# Designing a minibinder against a bacterial DUF3293 protein

Our target is a bacterial DUF3293 domain-containing protein.

Target sequence: MIDKKLWRAYAQIRFHFSALPLKAEFAVITAWNPRSLRLSDNENRQKNQHLQQYLIGYDWVEFLVGGEDFCWYEESFAVCMPLIEAKKLAMKFDQNAIYYVINDELTLHACVGEQRLHLGSLSEKRK

Starting binder sequence: SEVLEFVFSFLRLFRDLIKKGEFKNKEQIIETIKQFIEDLKEEETEENPEEVKKFIKKFKKIIKKYKKGTTEELLKMIDEMLQ

A model of the two together, with the target as the first chain:
Amino acid sequence: MIDKKLWRAYAQIRFHFSALPLKAEFAVITAWNPRSLRLSDNENRQKNQHLQQYLIGYDWVEFLVGGEDFCWYEESFAVCMPLIEAKKLAMKFDQNAIYYVINDELTLHACVGEQRLHLGSLSEKRK
Amino acid sequence: SEVLEFVFSFLRLFRDLIKKGEFKNKEQIIETIKQFIEDLKEEETEENPEEVKKFIKKFKKIIKKYKKGTTEELLKMIDEMLQ
Repeated sequence: MIDKKLWRAYAQIRFHFSALPLKAEFAVITAWNPRSLRLSDNENRQKNQHLQQYLIGYDWVEFLVGGEDFCWYEESFAVCMPLIEAKKLAMKFDQNAIYYVINDELTLHACVGEQRLHLGSLSEKRK
Repeated sequence: SEVLEFVFSFLRLFRDLIKKGEFKNKEQIIETIKQFIEDLKEEETEENPEEVKKFIKKFKKIIKKYKKGTTEELLKMIDEMLQ
């Protein structure tokens, strides 16, 4: 299960993006801060370069995911990928959770276990 | 292999969550392993059926042992699998 403190942090995020993927169903995933341990931006970008190699052939765009004031953020990918596949990929990069969007409805999914949290509208969380 | 990578990814995250005290009780830990067994079944392909079955049997044995044992013993079994 996701740490209760981390779960609350994931639920209070905002999204910055210039474009959406082509389909209304997509995952938001990152390789930043594996196991929710803060790394330097350079280390995190290197991990995202590795994650990006697994996105070859998928429709994806860049997102930023961060707190309400965006003082912290993680560079992320919005990718048209089935939920189970996206969770497995995120787990490969030691991520505790991913976001999944269906027709603008945003859900937080734990990578380990079955915990889920409906977060409402992605559009309402856009910064 | 892809199955082995999936199992190792799960074990690393699961171990971390256990050490952090993120599970309410023993039953929640057991249910998490049971859910992963179901995820493994969905990973079965014609190229890996024996490897998937091997890990499912191993996780079922871990559940049986953990029901009568301690979280410290579970962590040791996880560590042994990761070697």

Every complex we discuss is a computed model, so each binding outcome is a prediction rather than a measurement.

## Step 1: L17M

We begin with L17M in the binder's first helix, where leucine rests against target V112. This variant is predicted to fall far short of the parent sequence, our best design so far, and we drop it. It finds no reliable docking position, so contacts cannot tell us why.

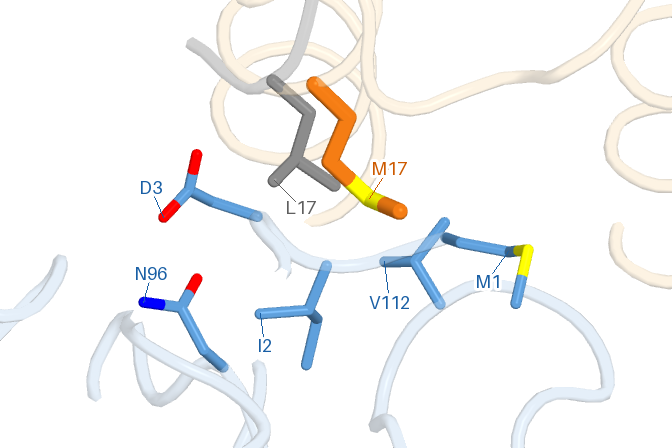
L17M near target M1, I2, D3, N96 and V112, with the old side chain gray, the new one orange and target residues blue. These views use one predicted model apiece and draw its polar contacts as dashes; the text counts only contacts that most of the models share.

## Step 2: E5G and E43N

Next come E5G in helix 1 and E43N in helix 2. These glutamates form salt bridges with target K92 and K88, respectively. The prediction flags the pair as probably much looser, and we discard it. No clear binding mode emerges. Lost charge pairing may be responsible, or glycine may weaken the helix; we cannot separate the edits.

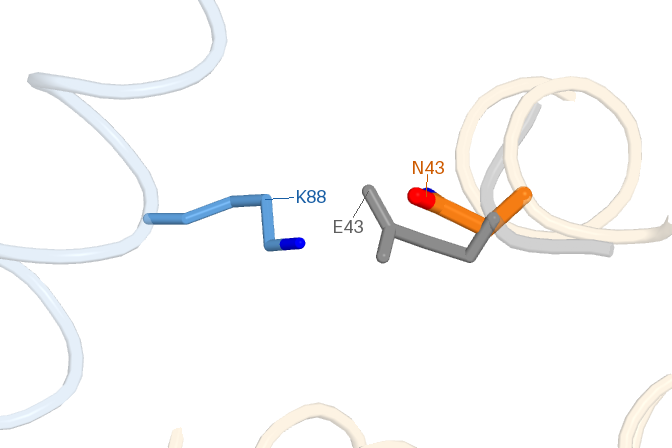
E43N beside target K88, overlaid on the parent's pose.

## Step 3: E22L

E22L changes a binder loop residue that touches target I2 and D3, hydrogen-bonding to D3's backbone while sitting near its negative charge. The model suggests that affinity stays about where it was, so the parent sequence stands. Leucine keeps only a contact with D3. Relief from repulsion may offset the lost interactions.

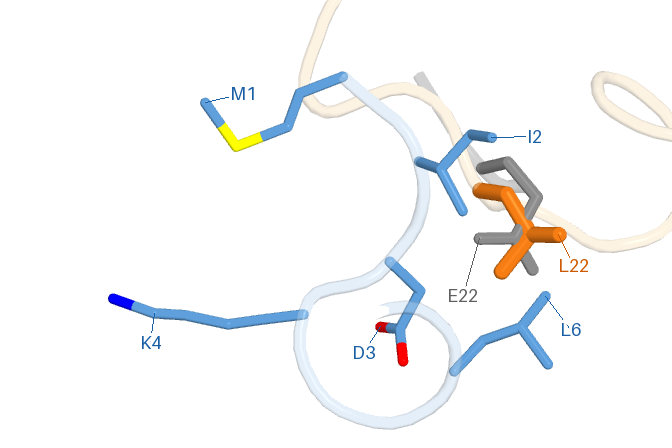
E22L with target M1, I2, D3, K4 and L6.

## Step 4: K20G and E22L

Now we combine that loop edit, E22L, with K20G in helix 1, where lysine hydrogen-bonds to the backbone of target R35. Predicted affinity against the parent sequence is higher, and both edits carry forward.

G20 only grazes the target, but L22 now nestles against target I2, D3, K4 and W7. Elsewhere, binder R12 gains contact with target R35 and binder L13 with target N96, while binder R15 nears R35's like charge. Binder E5 loses its salt bridge, and S9 and D16 lose their packing against target M91 and R35, respectively. Since E22L alone is neutral, glycine plausibly lets the loop seat the leucine, though we have not seen K20G alone.

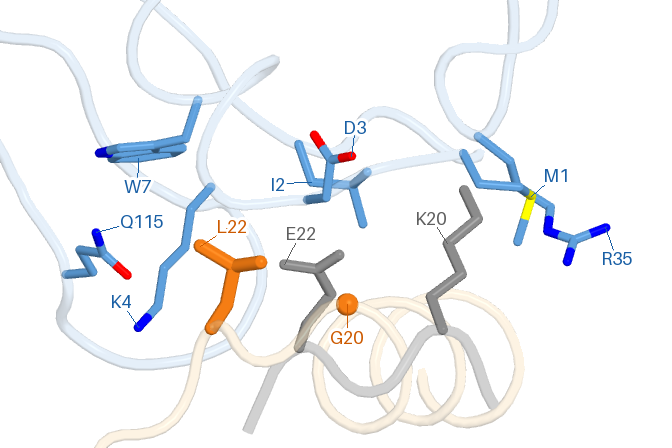
K20G and E22L with target M1, I2, D3, K4, W7, R35 and Q115.

## Step 5: D39L

In helix 2, D39L replaces an aspartate that hardly reaches target K88. The binder carrying it outperforms the parent sequence in predicted binding, so we keep it. L39 lies against K88, probably using the hydrocarbon stretch that lysine offers below its charged tip.

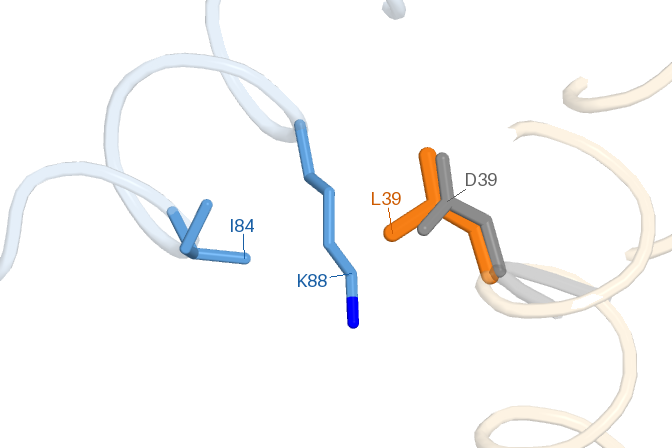
D39L with target I84 and K88.

## Step 6: L17V and E42D

Here we pair L17V with E42D. Binder L17 now touches target I2 and V112, while E42, on helix 2, forms a salt bridge with target K88. Predicted binding is probably indistinguishable from the parent's, and neither edit stays. The shorter V17 loses V112, and D42 scarcely reaches K88. New contacts, binder F6 with target K88 and binder F10 with target M91, may compensate.

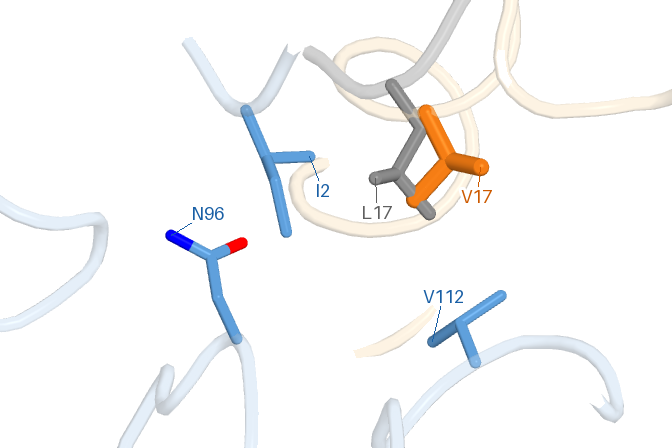
L17V with target I2, N96 and V112.

## Step 7: F6Y

F6Y adds a hydroxyl to a helix 1 ring that leans on target M91. The model leaves affinity roughly unchanged, so we retain phenylalanine. Tyrosine touches target K88 as well as M91, and binder F10 reaches M91, but binder L39 loses K88. This looks like an even trade.

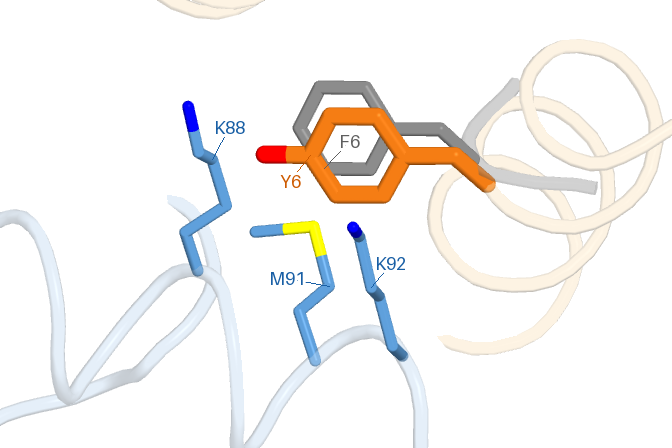
F6Y with target K88, M91 and K92.

## Step 8: S9M

S9M lengthens a small helix 1 residue tucked against target M91. For this variant, computed affinity is far below the parent's, and serine stays. The model cannot place the binder with confidence, perhaps because methionine needs more room than this spot offers.

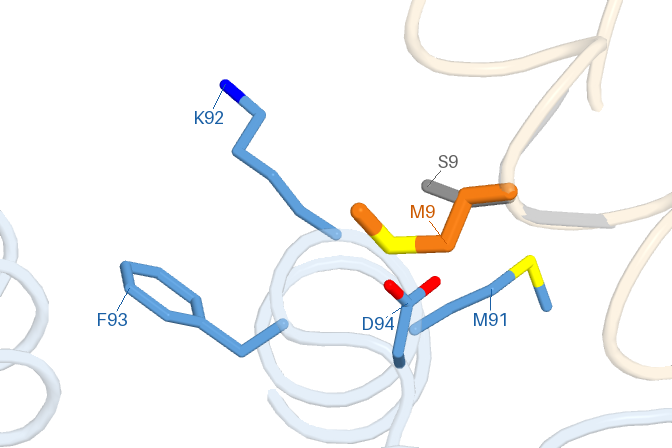
S9M overlaid on the parent's pose, with target M91, K92, F93 and D94.

## Step 9: S9K

S9K puts a positive charge in that same position against target M91. This binder is predicted to underperform the parent sequence by a wide margin, so we set it aside. No dependable complex forms. Although target D94 is nearby, lysine's length or repulsion from target K92 may outweigh any attraction.

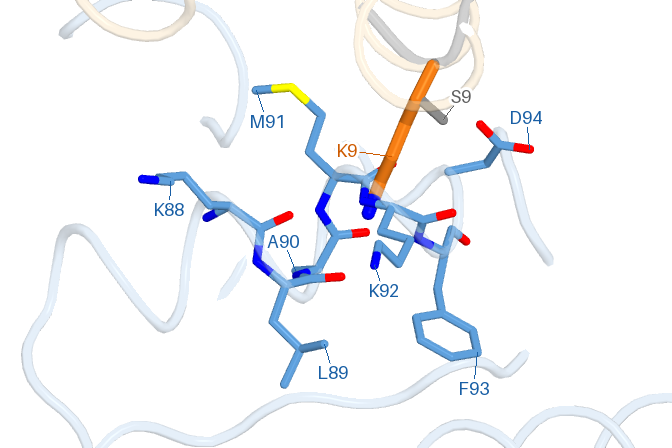
S9K overlaid on the parent's pose, with target residues K88 through D94.

## Step 10: R12P

R12P replaces a helix 1 arginine that lies along target R35 and forms a salt bridge with target D94. The prediction marks it as probably looser, and arginine stays. Proline still touches R35, and binder T32 picks up target G113, but the bridge is gone. That loss, along with proline's tendency to disrupt helices, likely explains the decline.

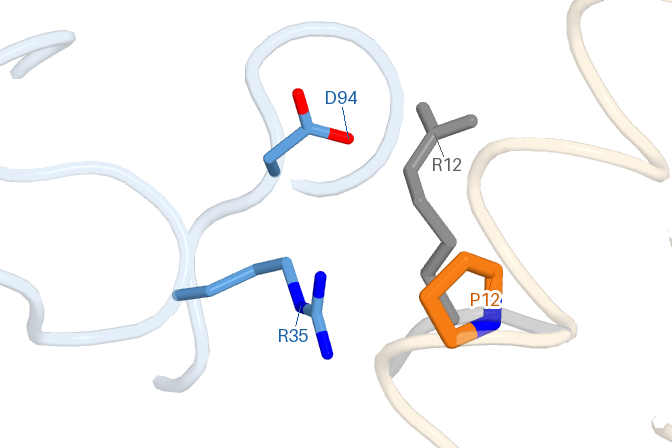
R12P with target R35 and D94.

## Step 11: D16R and F59L

Now consider D16R with F59L. Binder D16, in helix 1, touches target M1 and pairs with the charge of target R35; F59, in helix 3, has no steady target contact. The model suggests much lower affinity, and we take neither edit. The docking is uncertain. Arginine may repel R35, but F59L could also disturb the binder's fold.

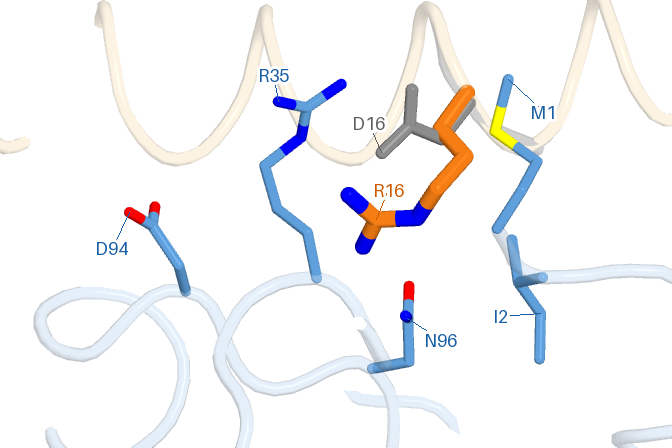
D16R overlaid on the parent's pose, with target M1, I2, R35, D94 and N96.

## Step 12: S9V

With S9V, the serine against target M91 becomes a compact, branched residue. Predicted affinity relative to the parent sequence is far lower, so serine remains. We get no trustworthy arrangement to inspect. Methionine, lysine and valine are all bulkier than serine and all lack its hydroxyl, so crowding or lost hydrogen bonding could explain all three.

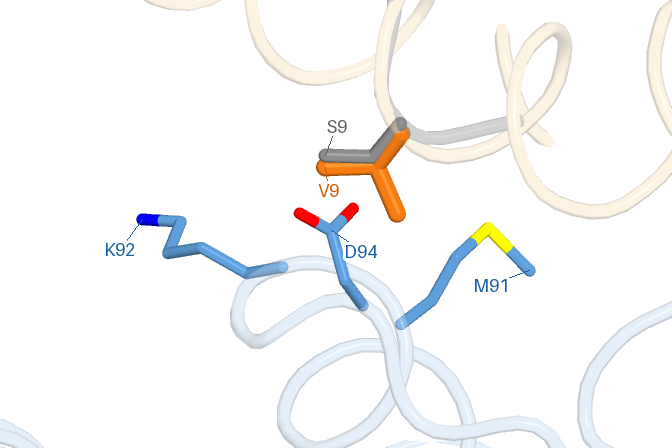
S9V overlaid on the parent's pose, with target M91, K92 and D94.

## Step 13: E43W

E43W puts a large aromatic ring on helix 2, where glutamate forms a salt bridge with target K88. The binder carrying it is predicted to trail far behind the parent sequence, and we drop it. Tryptophan merely brushes target K92. Binder F10 and T32 gain contacts with target M91 and G113, respectively, but these apparently cannot replace the charge pair.

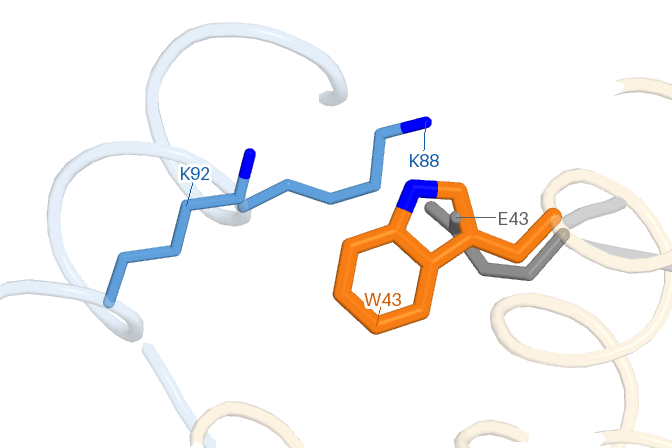
E43W with target K88 and K92.

## Step 14: L17M

We return to L17M, with the helix 1 leucine now touching target I2 and V112. The prediction flags it as probably tighter, and it joins the parent sequence. M17 keeps V112 and gives up I2, while binder F10 gains target M91. That F10 contact also appears in variants that bring no improvement, so the contacts do not settle the reason.

Recall that this same edit fares far worse in step 1. The intervening K20G, E22L and D39L may have created a setting that suits flexible methionine.

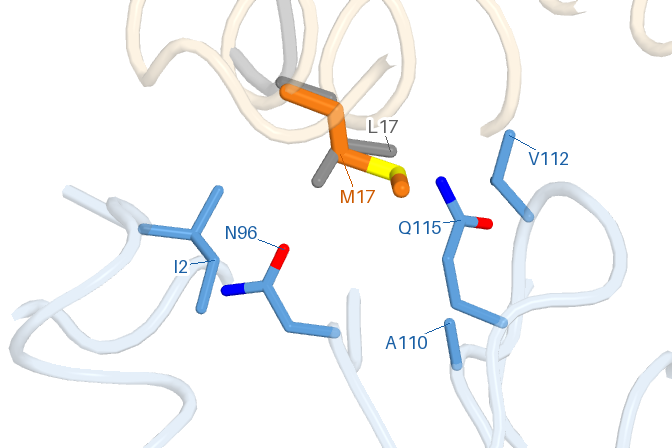
L17M with target I2, N96, A110, V112 and Q115.

## Step 15: T32L

T32L changes a helix 2 threonine that sits against V112 and G113 in a target loop. The model puts affinity far lower than before, so threonine stays. No convincing placement emerges. Glycine allows a close approach to the target's backbone, which may leave too little space for leucine.

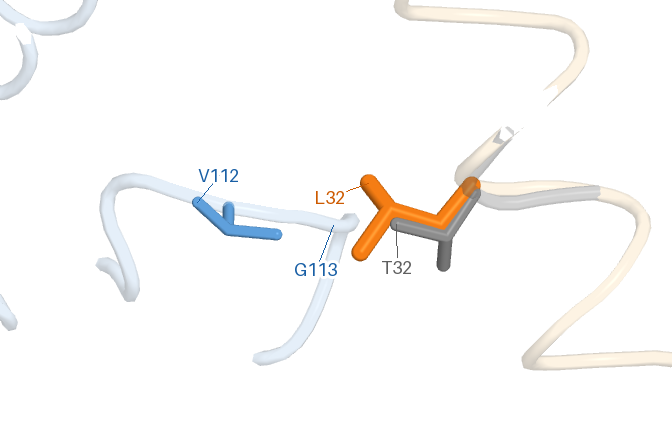
T32L overlaid on the parent's pose, with target V112 and G113.

## Step 16: E43L

E43L replaces the helix 2 glutamate, which now bridges to both target K88 and K92. This variant's computed affinity is far below the parent's, and we discard it. Its binding mode is unresolved. Leucine and tryptophan both remove the charge, as does asparagine in the paired edit of step 2, suggesting that these lysines need an acidic partner here.

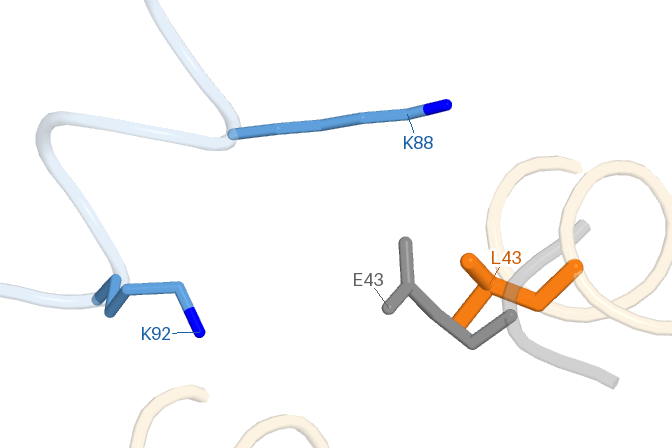
E43L with target K88 and K92.

## Step 17: F14D

F14D exchanges a helix 1 ring touching target V112 for a short acid. The resulting binder is predicted to bind far more weakly than the parent sequence, so phenylalanine stays. The model offers no reliable complex. Burying a charge beside valine is probably costly, and losing the ring may also loosen the binder's core.

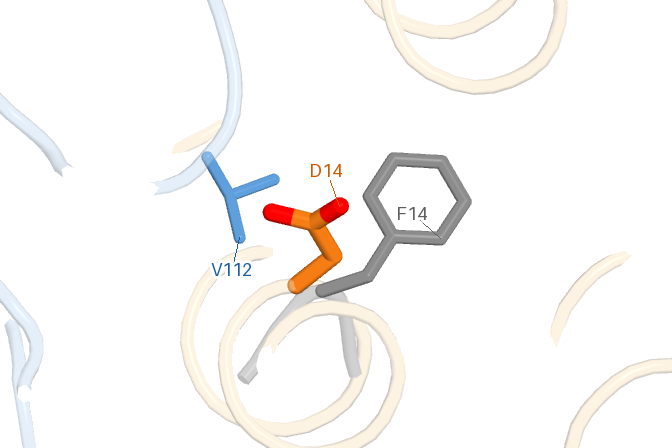
F14D overlaid on the parent's pose, with target V112.

## What this target wants

Our best design carries L17M, K20G, E22L and D39L. It has a confidently modeled interface and is predicted to bind far better than the start.

Final sequence: SEVLEFVFSFLRLFRDMIKGGLFKNKEQIIETIKQFIELLKEEETEENPEEVKKFIKKFKKIIKKYKKGTTEELLKMIDEMLQ

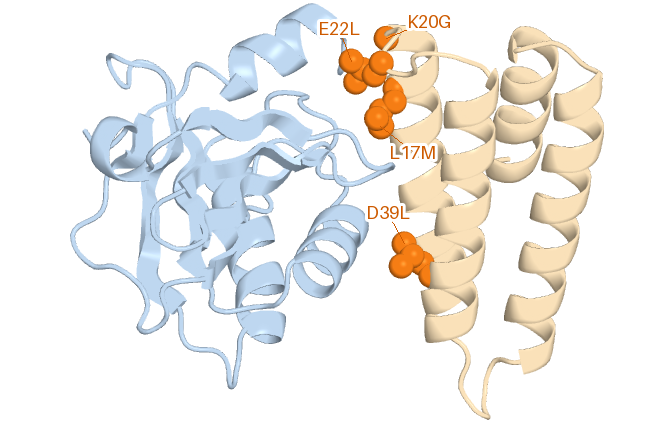
The final complex, with the target pale blue, the binder pale orange and side chains that differ from the start as orange spheres.

The predictions favor a hydrophobic face over target M91 and V112, supplied by binder F6, F10, L13, F14, M17 and F36. Position 6 tolerates tyrosine, while methionine at 17 helps only in the later background. At the edges, they favor binder G20 together with L22, which meets the target's N-terminal segment, and binder L39 against target K88.

Around that face, they favor complementary charges, most clearly binder E43 facing target K88 and K92. Binder R12 pairs with target D94 and binder D16 with target R35, though the evidence for those is less clean. Positions 9 and 32 do best small and polar: serine hydrogen-bonds to target D94 in the final model, and threonine fits against target V112 and G113.

The models argue against extra bulk at binder positions 9 and 32, proline at 12, an acid at 14, losing the acid at 43 and, more tentatively, reversing the charge at 16.